# Shaping a minibinder against a multiphosphoryl transfer protein

The starting design is an 87-residue helical minibinder that rests its second and fourth helices against a multiphosphoryl transfer protein from Lentisphaerota.

Target sequence, possibly a single domain: MSKTTSGIFEIINERGFHARPASLFVQQACVFDSKITVRNEATGDHADGKSLMSLLMLAAARGTKLTIVAEGTDAEEALQFLGEMIAKGFDEE

Starting binder: SYEEPIEEFKEALRRYKEANGLFDEDELLELMEIFAEAAIAYKRGRISKGELRRLLRAMRNAVRDNVGDEDEELFEFFAKAQEEILQ

The predicted pose of the binder on its target:
């Protein structure tokens, strides 16, 4: 059964949501069937969470809050996984 | 100015060519980030859409001029990125 769920997560790594973190995010987002939307709360810009270029254009620096919306049968799992990636700072400083 | 992004992109291409001429993920991601900076400049009103198109084309031409035509995967990579930016 399809669900819509969302959460707010803060970018904590020094270099922010640059190409490497964005690529990792896309790789993981593409594992899930859910539609993934990411909104930069500082600018109001939004991106397709499965598009590397769309995410890069958010230009989310350290300290930026992102709202992730997942919609689909695996939405809760997707949100939890992707949110944890952000919370861990993509395992970089 | 949009001339600085072109020079930054060319420098990254030179490092890519010196490394091994193969797609190193980190070098490709650096090129993609520079490519995306043009789109960000447009979104922030620093350049026009016409200037964005010219800048992205100059970067693609730099790929052809510096790594040769046999690197079709790199050209296709940036062609897809350009399509996403301009849609």
């Amino acid at each position: 059964m399809s669900k819509t769920t969302s959460g707010i997560f803060e970018i904590i790594n020094e270099r922010g949501f640059h190409a490497r973190p964005a690529s990792l995010f896309v790789q993981q987002a593409c594992v899930f069937d859910s539609k993934i939307t990411v909104r930069n709360e500082a600018t109001g810009d939004h991106a397709d969470g499965k598009s590397l270029m769309s995410l890069l254009m958010l230009a989310a620096a350290r300290g930026t809050k992102l709202t992730i919306v997942a919609e689909g049968t695996d939405a809760e799992e997707a949100l939890q996984f992707l949110g944890e990636m952000i919370a861990k700072g993509f395992d970089e400083e | 100015s949009y001339e600085e992004p072109i020079e930054e992109f060319k420098e990254a291409l030179r490092r890519y060519k010196e490394a091994n001429g193969l797609f190193d993920e980190d070098e490709l991601l650096e090129l993609m980030e520079i490519f995306a900076e043009a789109a960000i400049a447009y979104k922030r009103g620093r350049i026009s859409k016409g200037e964005l198109r010219r800048l992205l084309r100059a970067m693609r031409n730099a790929v052809r001029d510096n790594v040769g035509d046999e690197d079709e995967e790199l050209f296709e990579f940036f062609a897809k990125a350009q399509e996403e930016i301009l849609q």

All structures and binding outcomes here are computed, not measured.

Binder helix 2 lays L29 and E33 against target A19, while M32, F35, A36, A39 and I40 cover the target's hydrophobic L52, M53, L56, M57 and A59. Binder D26 and K43 form salt bridges with target R20 and D45. From helix 4, A81 and I85 meet target M53, and E84 hydrogen-bonds to target S51.

Every substitution is made in the binder, starting from the best sequence so far, called the working design.

## Variant 1

The predicted effect of D26→L/L29→V/A81→N on binding is strongly detrimental. No reliable placement emerges. Leucine cannot keep the salt bridge to target R20, valine has less reach toward A19, R20 and S23, and asparagine brings polarity beside M53. Any of these could contribute.

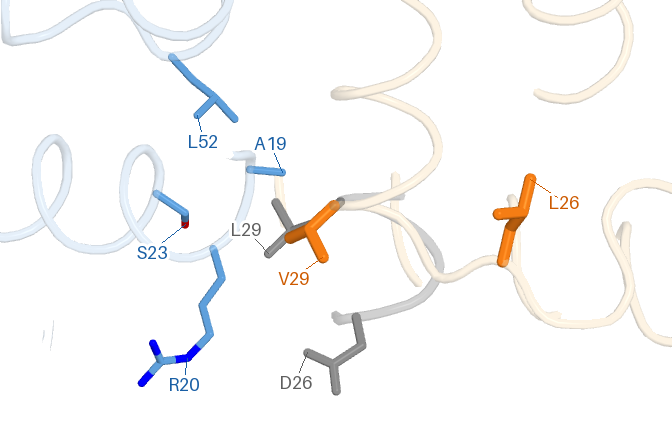
L29→V and D26→L near target A19, R20 and S23, with old side chains gray, new ones orange and target residues blue. In every panel, a dashed line is a polar contact in that particular model; only those that persist from model to model count as bonds in the text.

## Variant 2

Should L29→Y/E30→D/E33→D be made, recognition of the target is expected to improve. On helix 2, Y29 keeps leucine's contacts with target A19, R20 and S23, and position 30 remains outside the interface. The shorter D33 still touches A19, adding a hydrogen bond to its backbone and a salt bridge to target R15. Binder F77 also gains contact with target L52. The new polar bonds are a plausible cause, though no substitution is isolated. All three enter the working design.

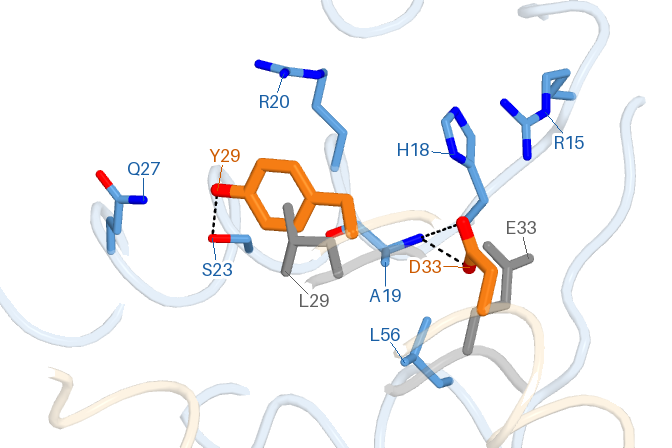
L29→Y and E33→D beside target R15, A19, R20 and S23.

## Variant 3

The I85→K variant is predicted to leave this binder far less able to bind the target. Its position on the target becomes uncertain. I85, on helix 4, lay against target M53, and a charged lysine probably suits that nonpolar surface poorly.

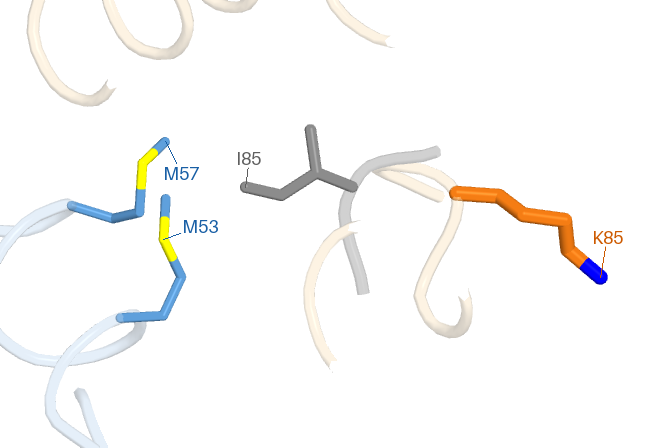
I85→K, laid onto the earlier design's pose, near target M53 and M57.

## Variant 4

Here F77→L/E84→N/I85→N sharply lowers predicted binding. On helix 4, L77 retains target L52 but loses M53, and N84 gives up a glancing contact with target S54. N85 still meets M53, now with a polar amide. Poorer hydrophobic cover of this methionine may explain the decline.

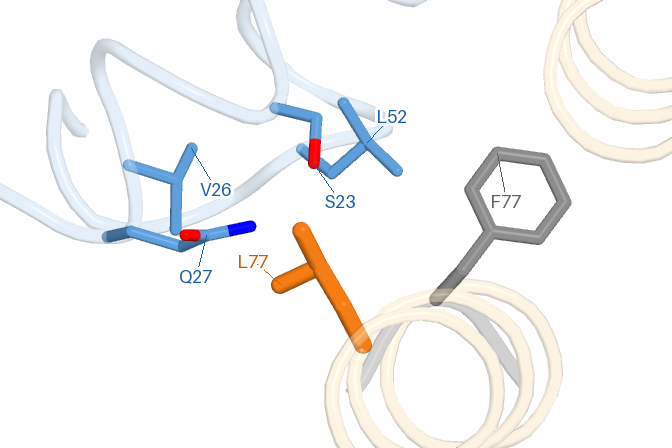
F77→L, with the old binder laid onto the new pose, near target S23, V26, Q27 and L52.

## Variant 5

The modelled effect of D33→R/K80→V is highly unfavorable. The complex has no dependable pose. K80, on helix 4, had no lasting target contact, whereas D33 paired with target R15. Reversing that charge probably turns attraction into repulsion, although valine's share is unknown.

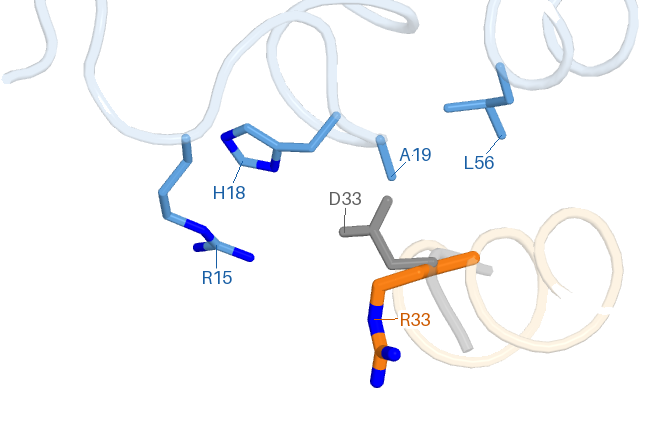
D33→R beside target R15, H18 and A19.

## Variant 6

With D24→K, predicted recognition improves. Neither side chain at this helix 2 position holds a target contact, so contacts do not explain the gain. Lysine might ease repulsion within an acidic stretch of the binder. K24 joins the working design.

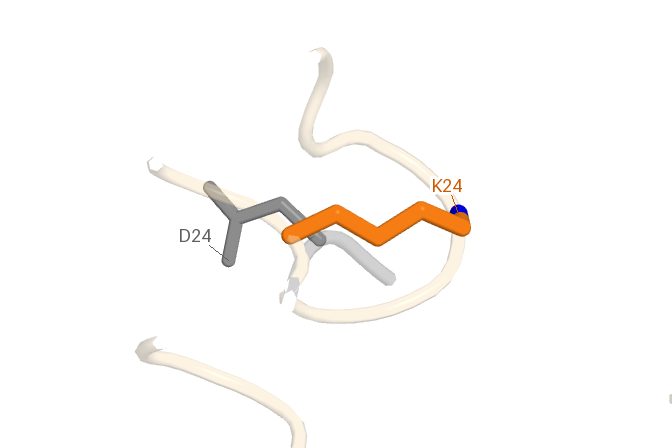
D24→K, with no target residue close enough to draw.

## Variant 7

L28→W is predicted to leave the binder less able to bind. Neither residue engages the target from this helix 2 site. The cause is unclear, though the bulky indole may disturb the binder's own packing.

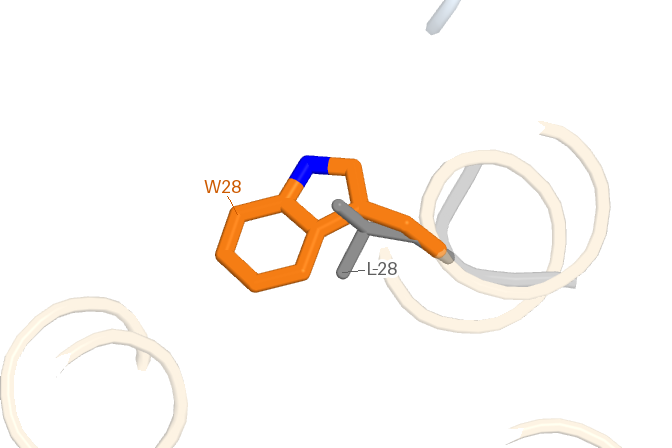
L28→W, with no target residue within drawing range.

## Variant 8

Here D33→E/I85→W greatly lowers computed binding. No trustworthy arrangement is found. Glutamate lengthens the acid that reached target R15 and the A19 backbone, while tryptophan adds considerable bulk beside target M53. Either could spoil the fit.

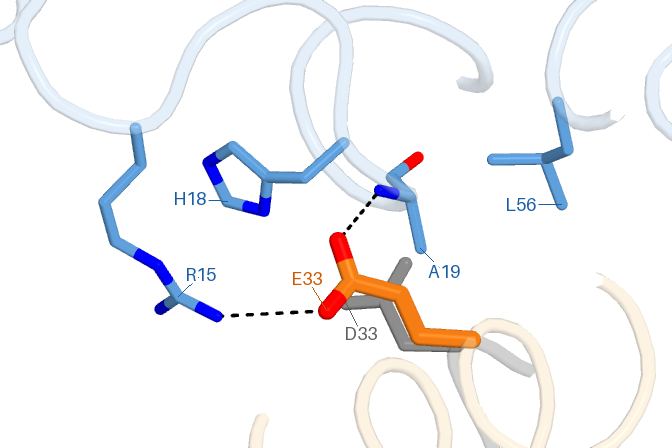
D33→E near target R15, H18 and A19.

## Variant 9

The predicted effect of D33→E/E84→V is detrimental. E33 keeps its contacts with target A19 but exchanges the R15 salt bridge for a hydrogen bond to H18. V84 touches target S54 and cannot make glutamate's hydrogen bond to S51. Binder K43 also loses its packing against target M57. The lost polar pairings may outweigh the new contacts.

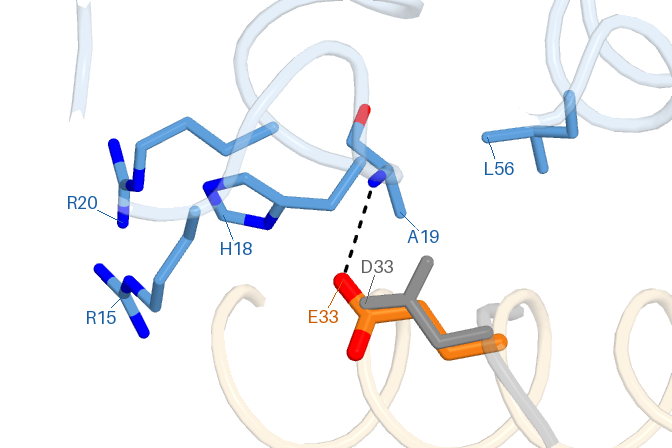
D33→E among target R15, H18, A19 and R20.

## Variant 10

Should D33→E/E37→G/D71→N be made, recognition is expected to deteriorate severely. This time E33 retains target R15 and A19 while adding H18, so a broken salt bridge is not the explanation. Helix position 37 and loop position 71 make no stable target contact, yet binder M32 loses target A19 and binder I40 loses A59. Glycine may destabilize helix 2.

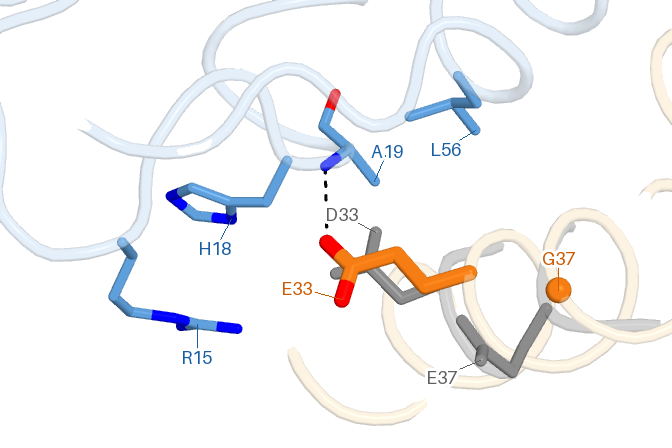
D33→E and E37→G, with target R15, H18, A19 and L56.

## Variant 11

A81→L is predicted to leave the binder about as able to bind as before. Leucine, like alanine, meets target M53 from helix 4. Binder A36 gains contact with M53, but F35 loses it, and F77 loses both M53 and L52. The larger side chain seems merely to redistribute packing, and A81 stays.

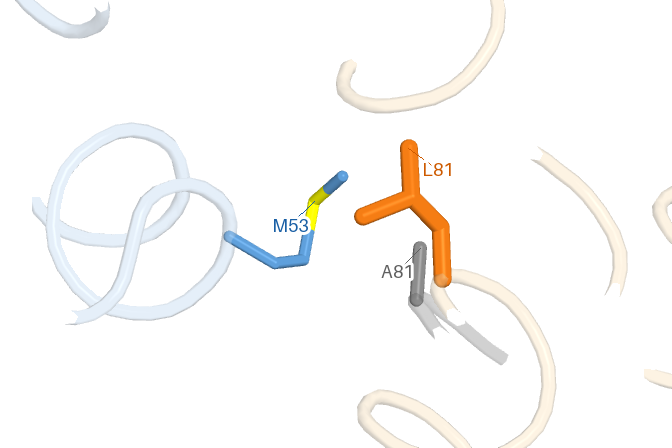
A81→L beside target M53.

## Variant 12

Here Y16→L/I34→L/A81→L lowers predicted binding. L81 again meets target M53, while binder F35, I40 and F77 lose target M53, A59 and L52, respectively. Positions 16 and 34, on helices 1 and 2, lie outside the interface. Since L81 alone is neutral in this background, they probably contribute, perhaps through the fold.

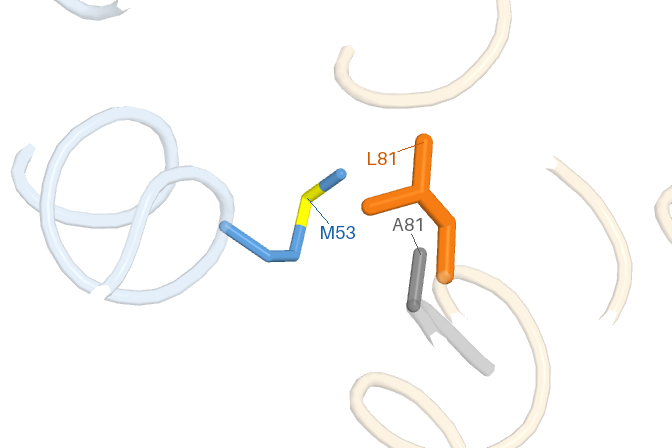
A81→L and target M53.

## Variant 13

The computed effect of Y29→S/F35→L/E84→D is unfavorable. Small S29 only grazes target A19 and R20. L35 keeps target M53, and D84 touches it while preserving the S51 hydrogen bond. Binder D26 regains its salt bridge to target R20, but binder K43 and F77 lose packing against M57 and M53. Replacing the aromatic rings may leave the interface less well filled.

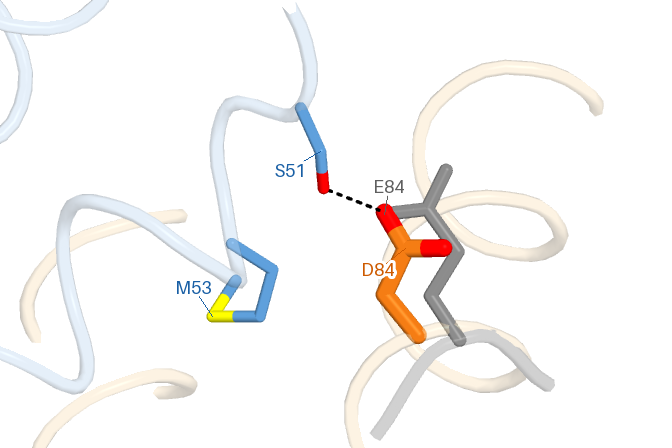
E84→D near target S51 and M53.

## Variant 14

With K43→F/R44→V/F77→Y, predicted recognition deteriorates greatly. F43, on helix 2, still touches target M57 but cannot form the D45 salt bridge. V44 loses a marginal contact with target A59, and the more polar Y77 leaves L52 and M53. The binder shifts, separating its I40 from A59 and its E84 from S51. Losing anchors on both helices is a likely cause.

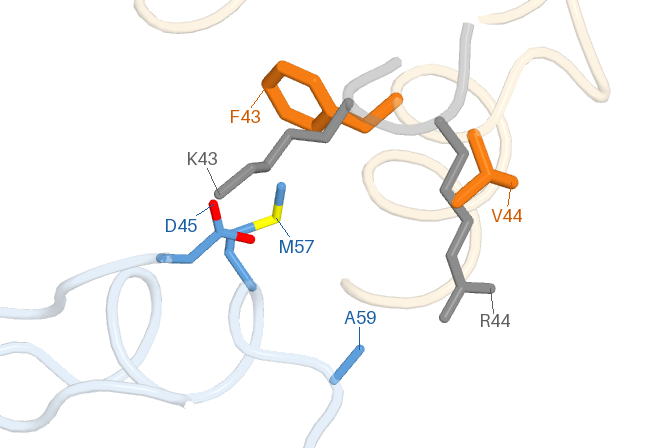
K43→F and R44→V near target D45, M57 and A59.

## Variant 15

M32→I/R44→K is predicted to leave the binder better able to bind. I32 keeps methionine's contacts with target A19 and L52, while K44 gives up arginine's faint contact with A59. The less flexible isoleucine may suit this nonpolar site, but the contacts do not settle the cause. Both substitutions enter the working design.

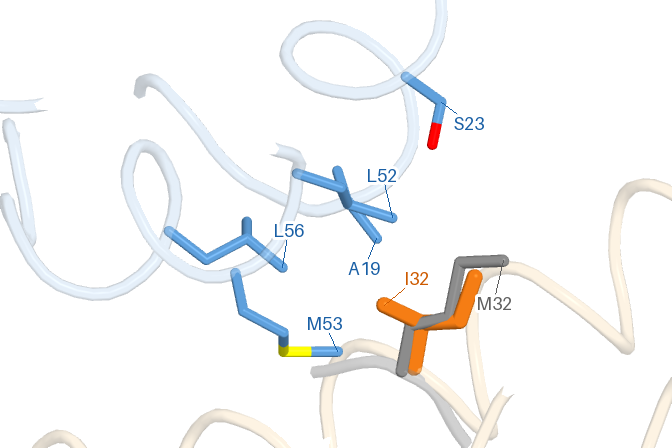
M32→I among target A19, L52, M53 and L56.

## Variant 16

Here L28→W/N61→R/F77→L steeply lowers modelled binding. Position 28 and helix 3 position 61 remain outside the interface. L77 again keeps target L52 but loses M53, suggesting that the ring's reach matters. However, W28 was already unfavorable alone and may share responsibility.

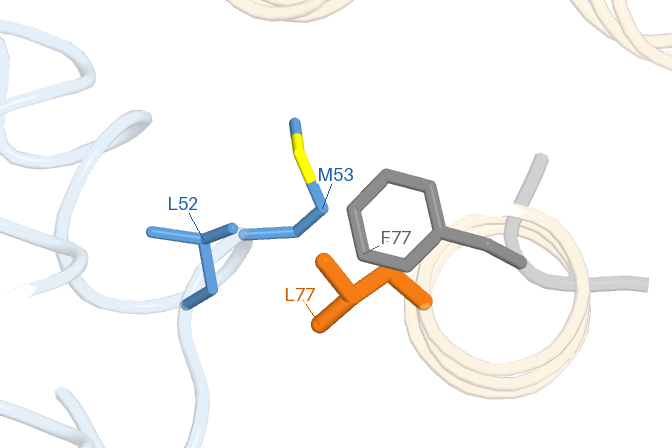
F77→L beside target L52 and M53.

## Variant 17

The predicted effect of A81→L in the current working design is strongly detrimental. L81 still meets target M53. Binder I40 loses target A59, while binder D26 and D33 gain contacts with target R20 and H18. This substitution was neutral before I32 and K44 arrived, so tolerance evidently depends on background. I32 may leave less freedom to repack.

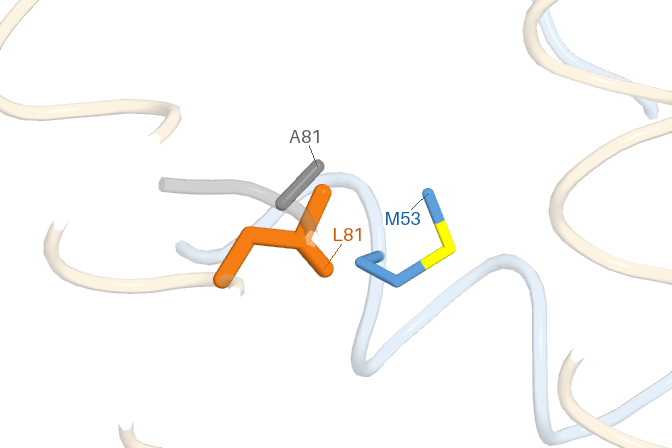
A81→L next to target M53.

## Variant 18

Should A41→F/L56→V/A58→E be made, recognition is expected to deteriorate greatly. None of these binder positions, 41 on helix 2 and the others on helix 3, contacts the target. Binder I40 moves from target A59 to M57, and binder E25 gains a salt bridge with target R20. These changes do not clearly explain the loss, which may arise within the fold.

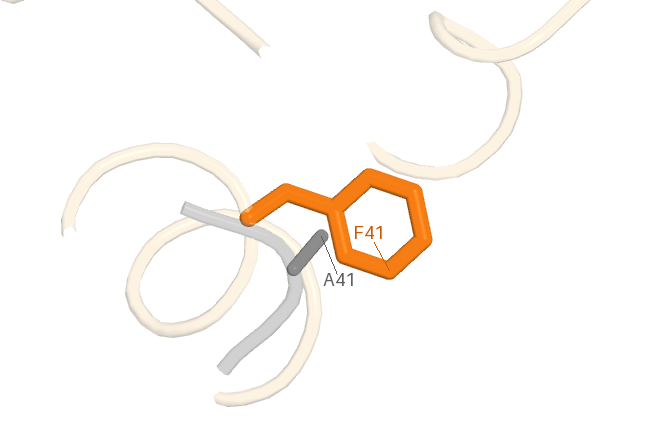
A41→F, with no target residue near enough to draw.

## What the target asks of a binder

The best design overall is variant 15, carrying D24→K/L29→Y/E30→D/M32→I/E33→D/R44→K. Its interface is confidently modelled, and its predicted binding is far better than that of the starting design.

Final binder: SYEEPIEEFKEALRRYKEANGLFKEDELYDLIDIFAEAAIAYKKGRISKGELRRLLRAMRNAVRDNVGDEDEELFEFFAKAQEEILQ

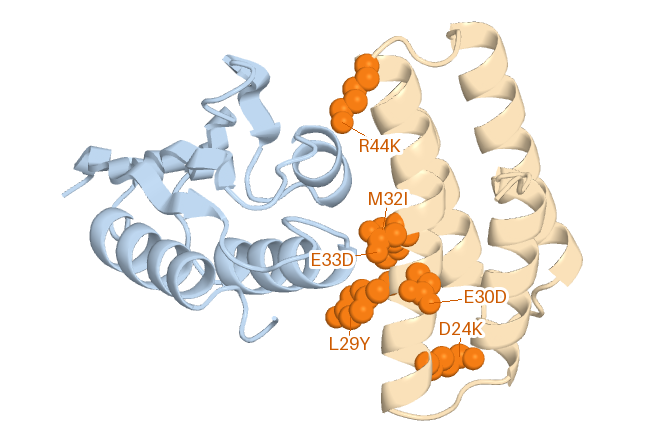
The final complex, with the target pale blue, the binder pale orange and side chains that differ from the start as orange spheres.

The predictions favor a hydrophobic center. Binder F35, F77, A81 and I85 surround target M53, with I32 and F77 covering L52. Binder A36, A39 and I40 meet target L56, M57 and A59, and Y29 lies over target A19, R20 and S23.

Around this center they favor matched polar groups: aspartate at binder position 33 for target R15 and the A19 backbone, lysine at 43 for target D45, and glutamate at 84 for target S51. Lysine at 24 helps without direct contact.

The predictions disfavor lysine at 85, tryptophan at 28 and, in the final background, leucine at 81. Variants that replace D33, F77 or K43 also fare worse, although each contains other substitutions. Even positions away from the target deserve care, since changing them alone can lower predicted binding.